Designing a minibinder against a heavy-metal-associated domain

A cysteine sits at the tip of a target loop, just before a proline, a histidine and a second cysteine begin a helix. This motif marks the binding site on a heavy-metal-associated domain-containing protein from Prolixibacteraceae. The binder is an 88-residue minibinder that faces it with its second and third helices and the loop between them. All structures and binding effects described here are computed, and none has been measured.

Target sequence: MERVVLKTDLSCPHCIKKVEPILKSEKGVIDYSIDLNHPEKRITISSEEININNLIANIERVGYKAERV

Starting binder sequence: SITLRDIRRFIRRHVRDEEIVRKIMKIGSQSAEALESGEMPEDELMRYLRQDVRRLLRKAGVRDVEEVMEGILRRFRRLGRQRRARRQ

The first design changes S to D at position 37, L to P at position 45 and Y to A at position 48. At the start, binder S37 grazes target H14, while L45 and Y48 on helix 3 rest against target C12 and against target P13 and L36, respectively. The combination is predicted to diminish binding and is dropped. No reliable bound arrangement emerges. Proline may distort the helix and alanine removes a large ring, but their effects cannot be separated.

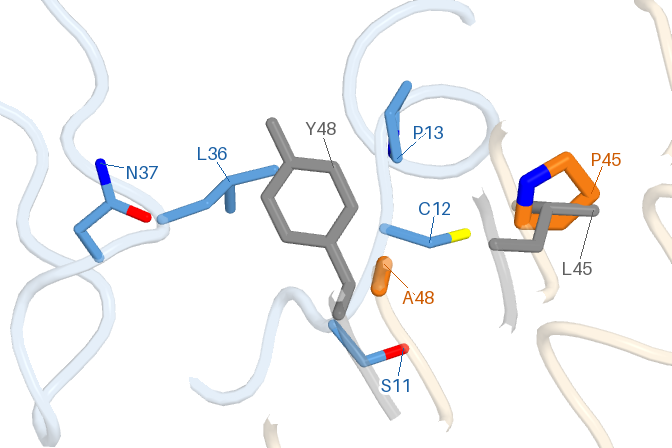
Y to A at position 48 and L to P at position 45 near target C12, P13 and L36, with old side chains gray, new ones orange and target residues blue. These views use one predicted model apiece and draw its polar contacts as dashes; only those that persist from model to model count as bonds in the text.

The next design changes Q to D at position 30, on helix 2. The glutamine hydrogen bonds to target S11 and the backbone of D9, and lies against S11, C15 and Y64. The modelled interaction gets stronger, making this the best design so far. Aspartate keeps only the contact with target C15, while binder K26 trades its salt bridge to target D9 for contact with Y64. A shorter side chain may fit more easily, though the contacts do not explain the gain.

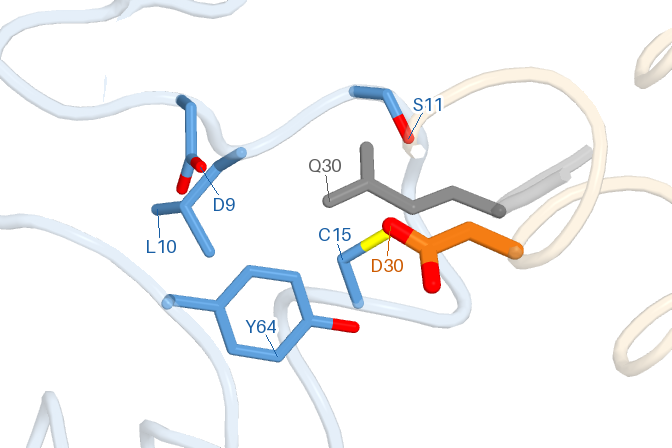
Q to D at position 30, beside target D9, S11, C15 and Y64.

With D30 in place, Q changes to M at position 51, where helix 3 only brushes target L36, N37 and K41. Predicted binding is about the same, so glutamine stays. Methionine settles against target N37, a contact that seems to add little by itself.

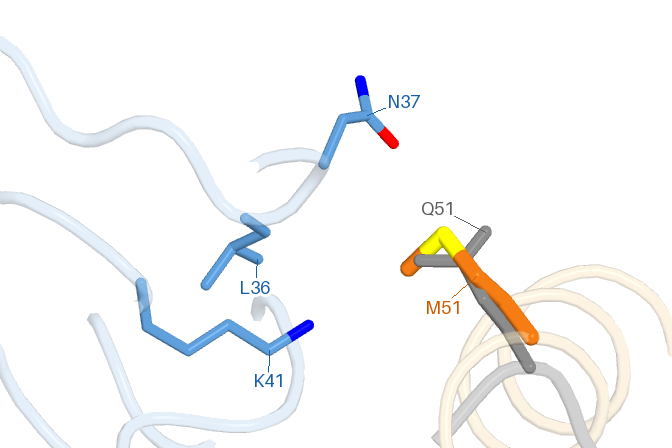
Q to M at position 51, with target L36, N37 and K41.

Another design changes Y to N at position 48, whose ring now covers target C12, P13 and L36. This is expected to hurt greatly. The binder can no longer be placed with confidence, probably because a small polar amide cannot replace a broad ring on this nonpolar patch.

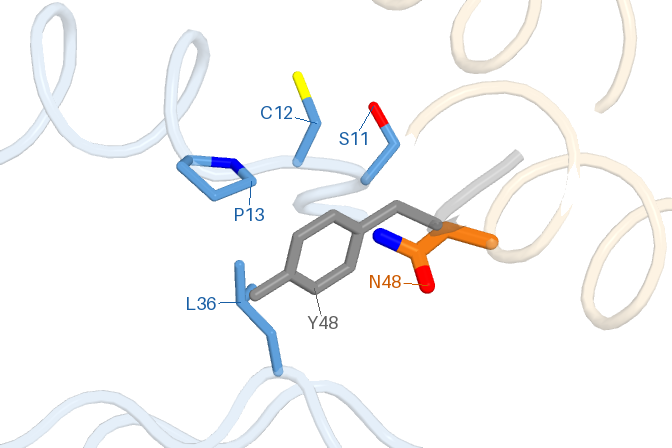
Y to N at position 48, facing target C12, P13 and L36.

On helix 2, A changes to L at position 34, where the alanine methyl meets target H14. The design badly underperforms in silico and has no dependable bound structure. The helix likely approaches the histidine too closely to leave room for leucine.

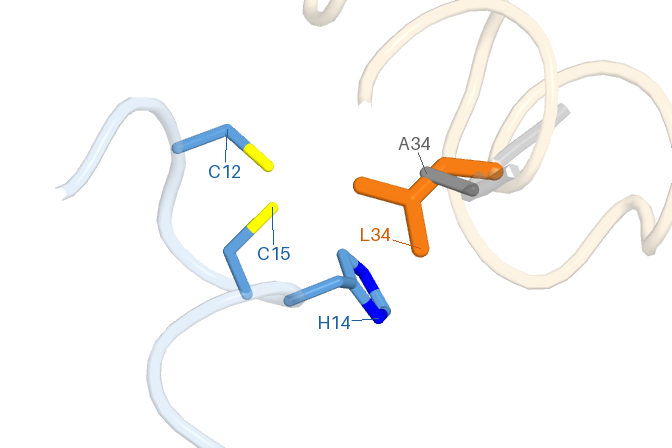
A to L at position 34, near target C12, H14 and C15.

In the binder's loop, M changes to L at position 40. The methionine leans on target P13. The modelled interaction is essentially unchanged, and methionine is retained. Leucine reaches both P13 and H14 of the target, so simply touching the histidine appears to bring little benefit.

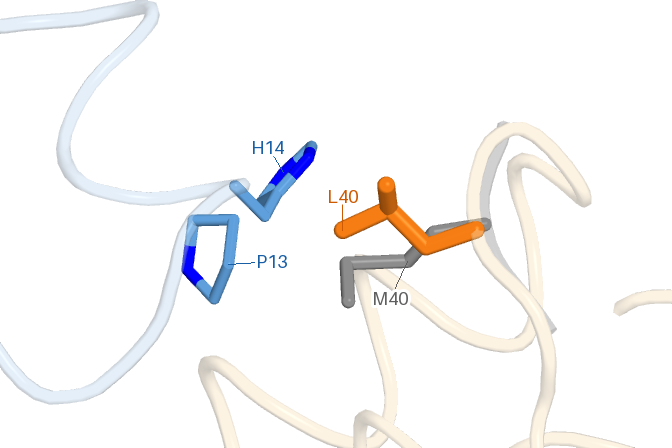
M to L at position 40, beside target P13 and H14.

The following design changes M to Y at position 40, again replacing the methionine on target P13. This is predicted to boost binding greatly and becomes the best design so far. Tyrosine lies against target P13 and H14 and hydrogen bonds to H14. Binder E33 also gains a hydrogen bond to that histidine, while binder L45 loses contact with target C12. A flat aromatic face plausibly matches the proline and histidine rings better than methionine or leucine does.

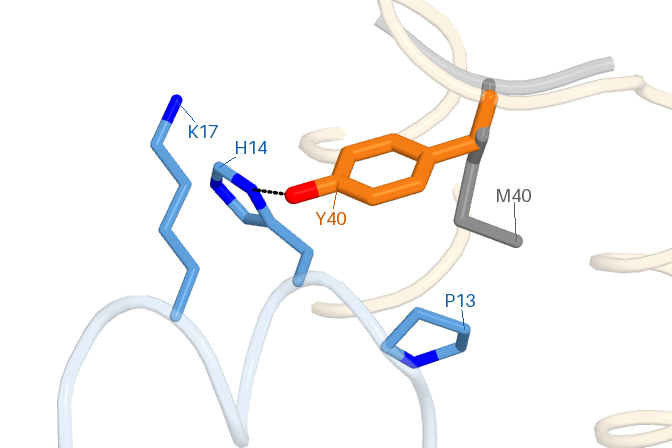
M to Y at position 40, with target P13, H14 and K17.

Building on Y40, S changes to I at position 31, a helix 2 site with no consistent target contact. The change is expected to help and is kept. Isoleucine touches target C12, binder L45 returns to that cysteine, and binder D30 gains a hydrogen bond to target S11, although the bond from binder E33 to target H14 is lost. The branched nonpolar side chain probably fills a gap beside the cysteine.

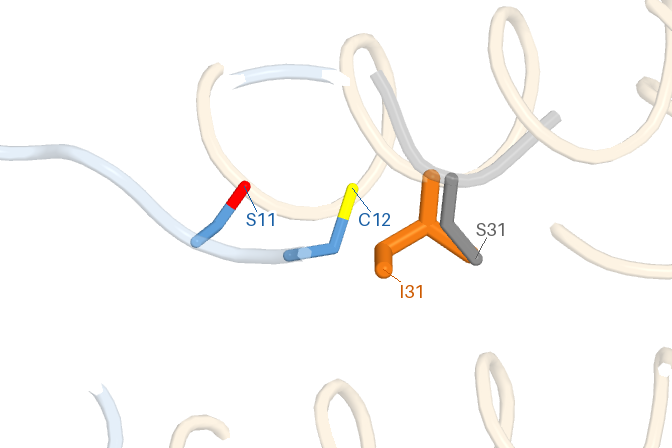
S to I at position 31, next to target S11 and C12.

Next, Y changes to E at position 48, replacing the ring over target C12, P13 and L36. This design is expected to be a much weaker binder, and its placement on the target is uncertain. Glutamate would put a charge on a nonpolar surface, but the similar result with asparagine suggests that losing the ring is costly enough.

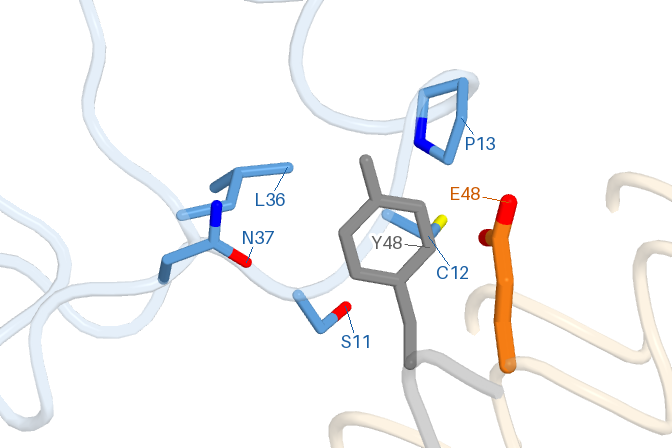
Y to E at position 48, facing target C12, P13 and L36.

Another design changes I to L at position 31, where isoleucine touches target C12. The modelled interaction gets far weaker, so isoleucine remains. Leucine makes no lasting target contact, even though binder K26 now meets target Y64 and binder L49 meets target S11. The two side chains are isomers, so shape is the likely cause: branching next to the backbone may place bulk where neither leucine nor serine supplies it.

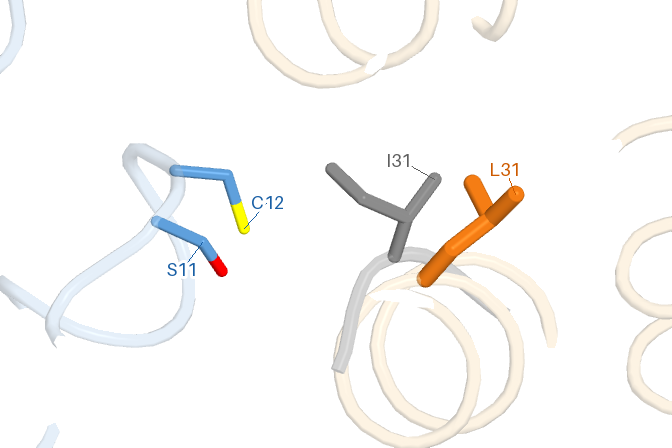
I to L at position 31, next to target S11 and C12.

Two changes come together next, E to R at position 33 and R to H at position 55. Binder E33 touches target H14 and forms a salt bridge with K18, while binder R55 rests on target P39, near the positive K41. The pair is predicted to diminish binding sharply. Arginine at 33 brings its positive charge close to target K18, and histidine at 55 finds no steady partner. Both repulsion and lost packing could contribute.

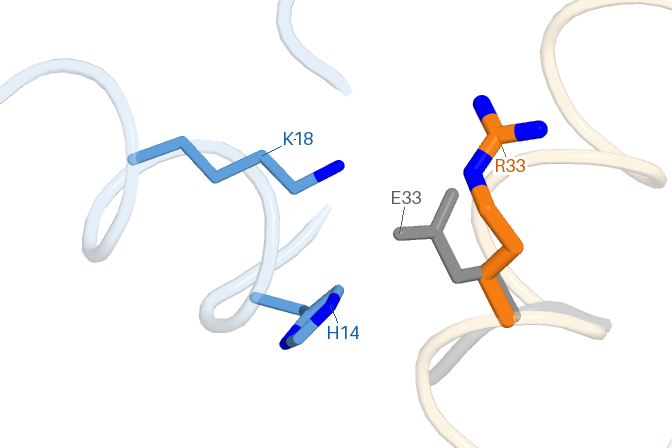
E to R at position 33, with target H14 and K18.

The next design changes I to H at position 27, Q to M at position 51 and D to N at position 52. Beforehand, binder I27 skims target S11, Q51 hydrogen bonds to the backbone of target L36, and D52 forms a salt bridge with target K41. The design outperforms the best design so far in silico, and all three changes carry forward. H27 touches and hydrogen bonds to target S11, which binder D30 now also presses against. M51 meets target N37, and N52 hydrogen bonds to target K41. A polar partner for the serine is a plausible benefit, especially as M51 alone made little difference earlier, but no single change can be credited.

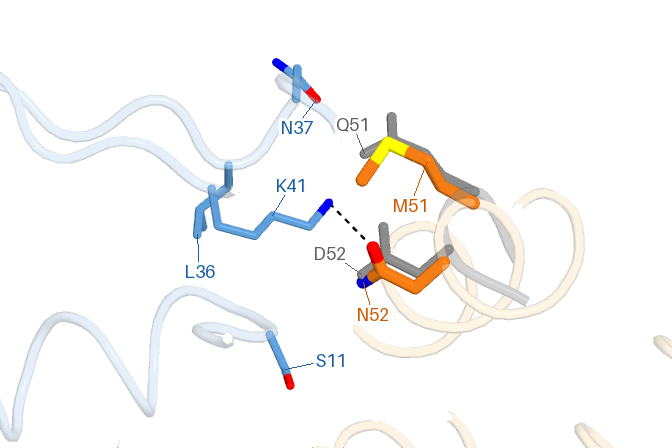
Q to M at position 51 and D to N at position 52, near target L36, N37 and K41.

Back in the loop, Y changes to F at position 40. The tyrosine covers target P13 and H14 and hydrogen bonds to the latter. Predicted binding holds roughly level, and tyrosine stays. Phenylalanine keeps both ring contacts without the hydrogen bond, which suggests that the aromatic ring matters more than the hydroxyl.

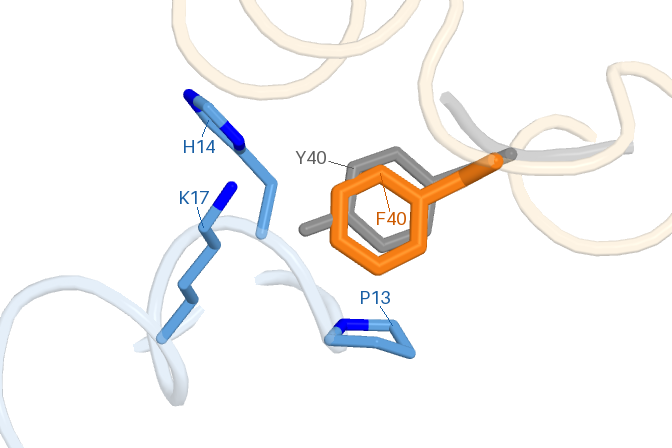
Y to F at position 40, with target P13, H14 and K17.

Another design changes H to Y at position 14 of the binder and N to D at position 52. The binder's own H14, on helix 1, has no regular target contact, while its N52 hydrogen bonds to target K41. Together the changes are expected to help, giving a new best design so far. Y14 also makes no steady contact, whereas D52 restores the salt bridge to target K41. Charge pairing is the more visible explanation, though an indirect effect of Y14 cannot be excluded.

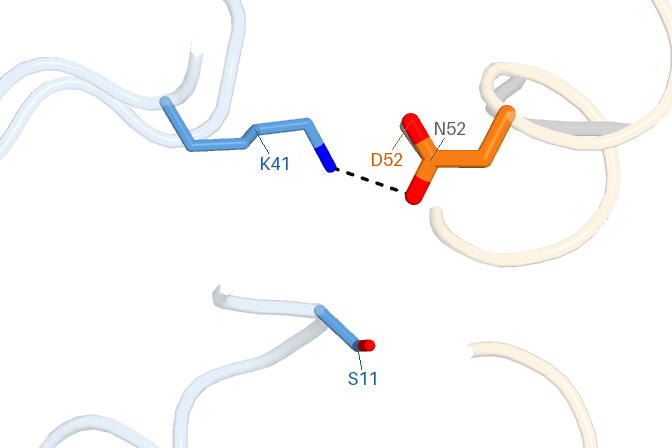
N to D at position 52, shown with target S11 and K41.

The following design changes D to K at position 30, M to E at position 51 and R to E at position 55. Binder D30 hydrogen bonds to target S11 and touches S11 and C15, while binder M51 and R55 lie against target N37 and P39, respectively. The set is expected to hurt severely and is discarded. Lysine reaches target C15 and Y64 but loses S11, and neither glutamate holds a contact. The cost may come from the missing hydrogen bond, the lost helix 3 packing, or both.

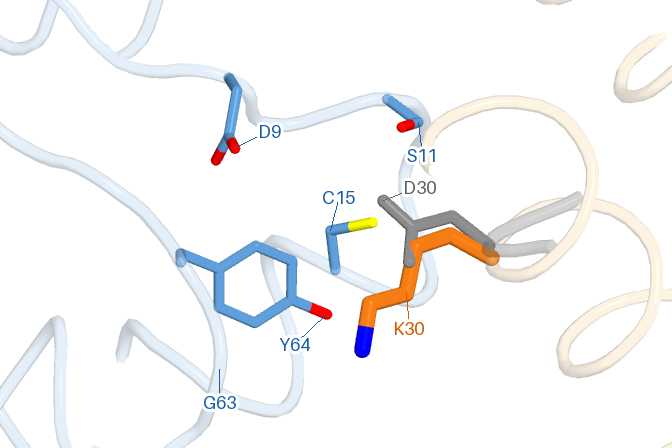
D to K at position 30, among target D9, S11, C15 and Y64.

On helix 2, K changes to R at position 26, where lysine hydrogen bonds to the backbone of target G63. The design underperforms in silico, so lysine is kept. Arginine preserves that bond and adds contact with target Y64, leaving the decline unexplained by the contacts.

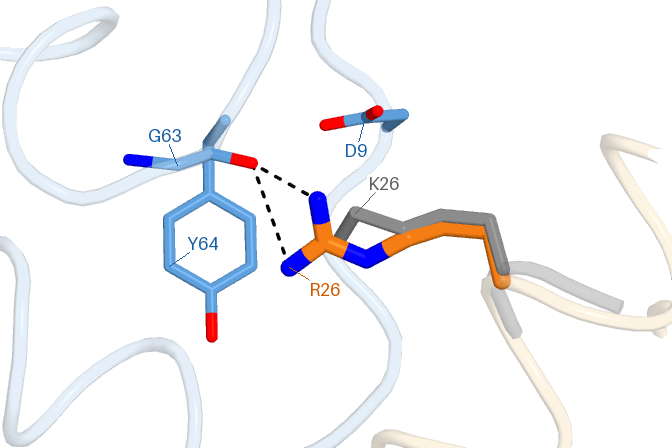
K to R at position 26, near target D9, G63 and Y64.

The best design overall differs from the start by carrying Y14, H27, D30, I31, Y40 and M51. It is expected to be a much stronger binder than the start, and its interface is predicted with confidence.

Final binder sequence: SITLRDIRRFIRRYVRDEEIVRKIMKHGSDIAEALESGEYPEDELMRYLRMDVRRLLRKAGVRDVEEVMEGILRRFRRLGRQRRARRQ

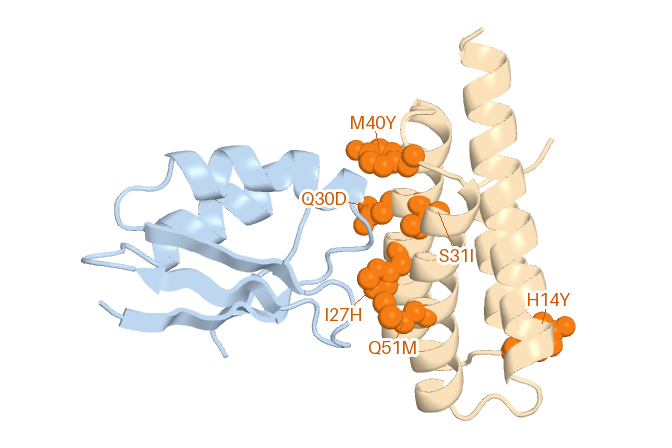
The whole final complex, with the target pale blue, the binder pale orange and the side chains that differ from the start as orange spheres.

For this target, the predictions favor a closely fitted cover over its C12, P13 and H14. On the binder, that means an aromatic ring at 40, tyrosine at 48, isoleucine at 31 and a small alanine at 34, with L45 alongside. Around this core, the favored design offers target S11 polar partners in D30 and H27, and meets target K18, K17 and K41 with the acidic E33, E39 and D52. It also keeps binder K26 at the backbone of target G63 and binder R55 on target P39, though most of these outer contacts are not tested singly.

The predictions argue against smaller polar residues at binder position 48, leucine at 31 or 34, and arginine at 26. On the less direct evidence of combined changes, they also disfavor proline in helix 3, positive charge at 30 or 33, and replacing R55.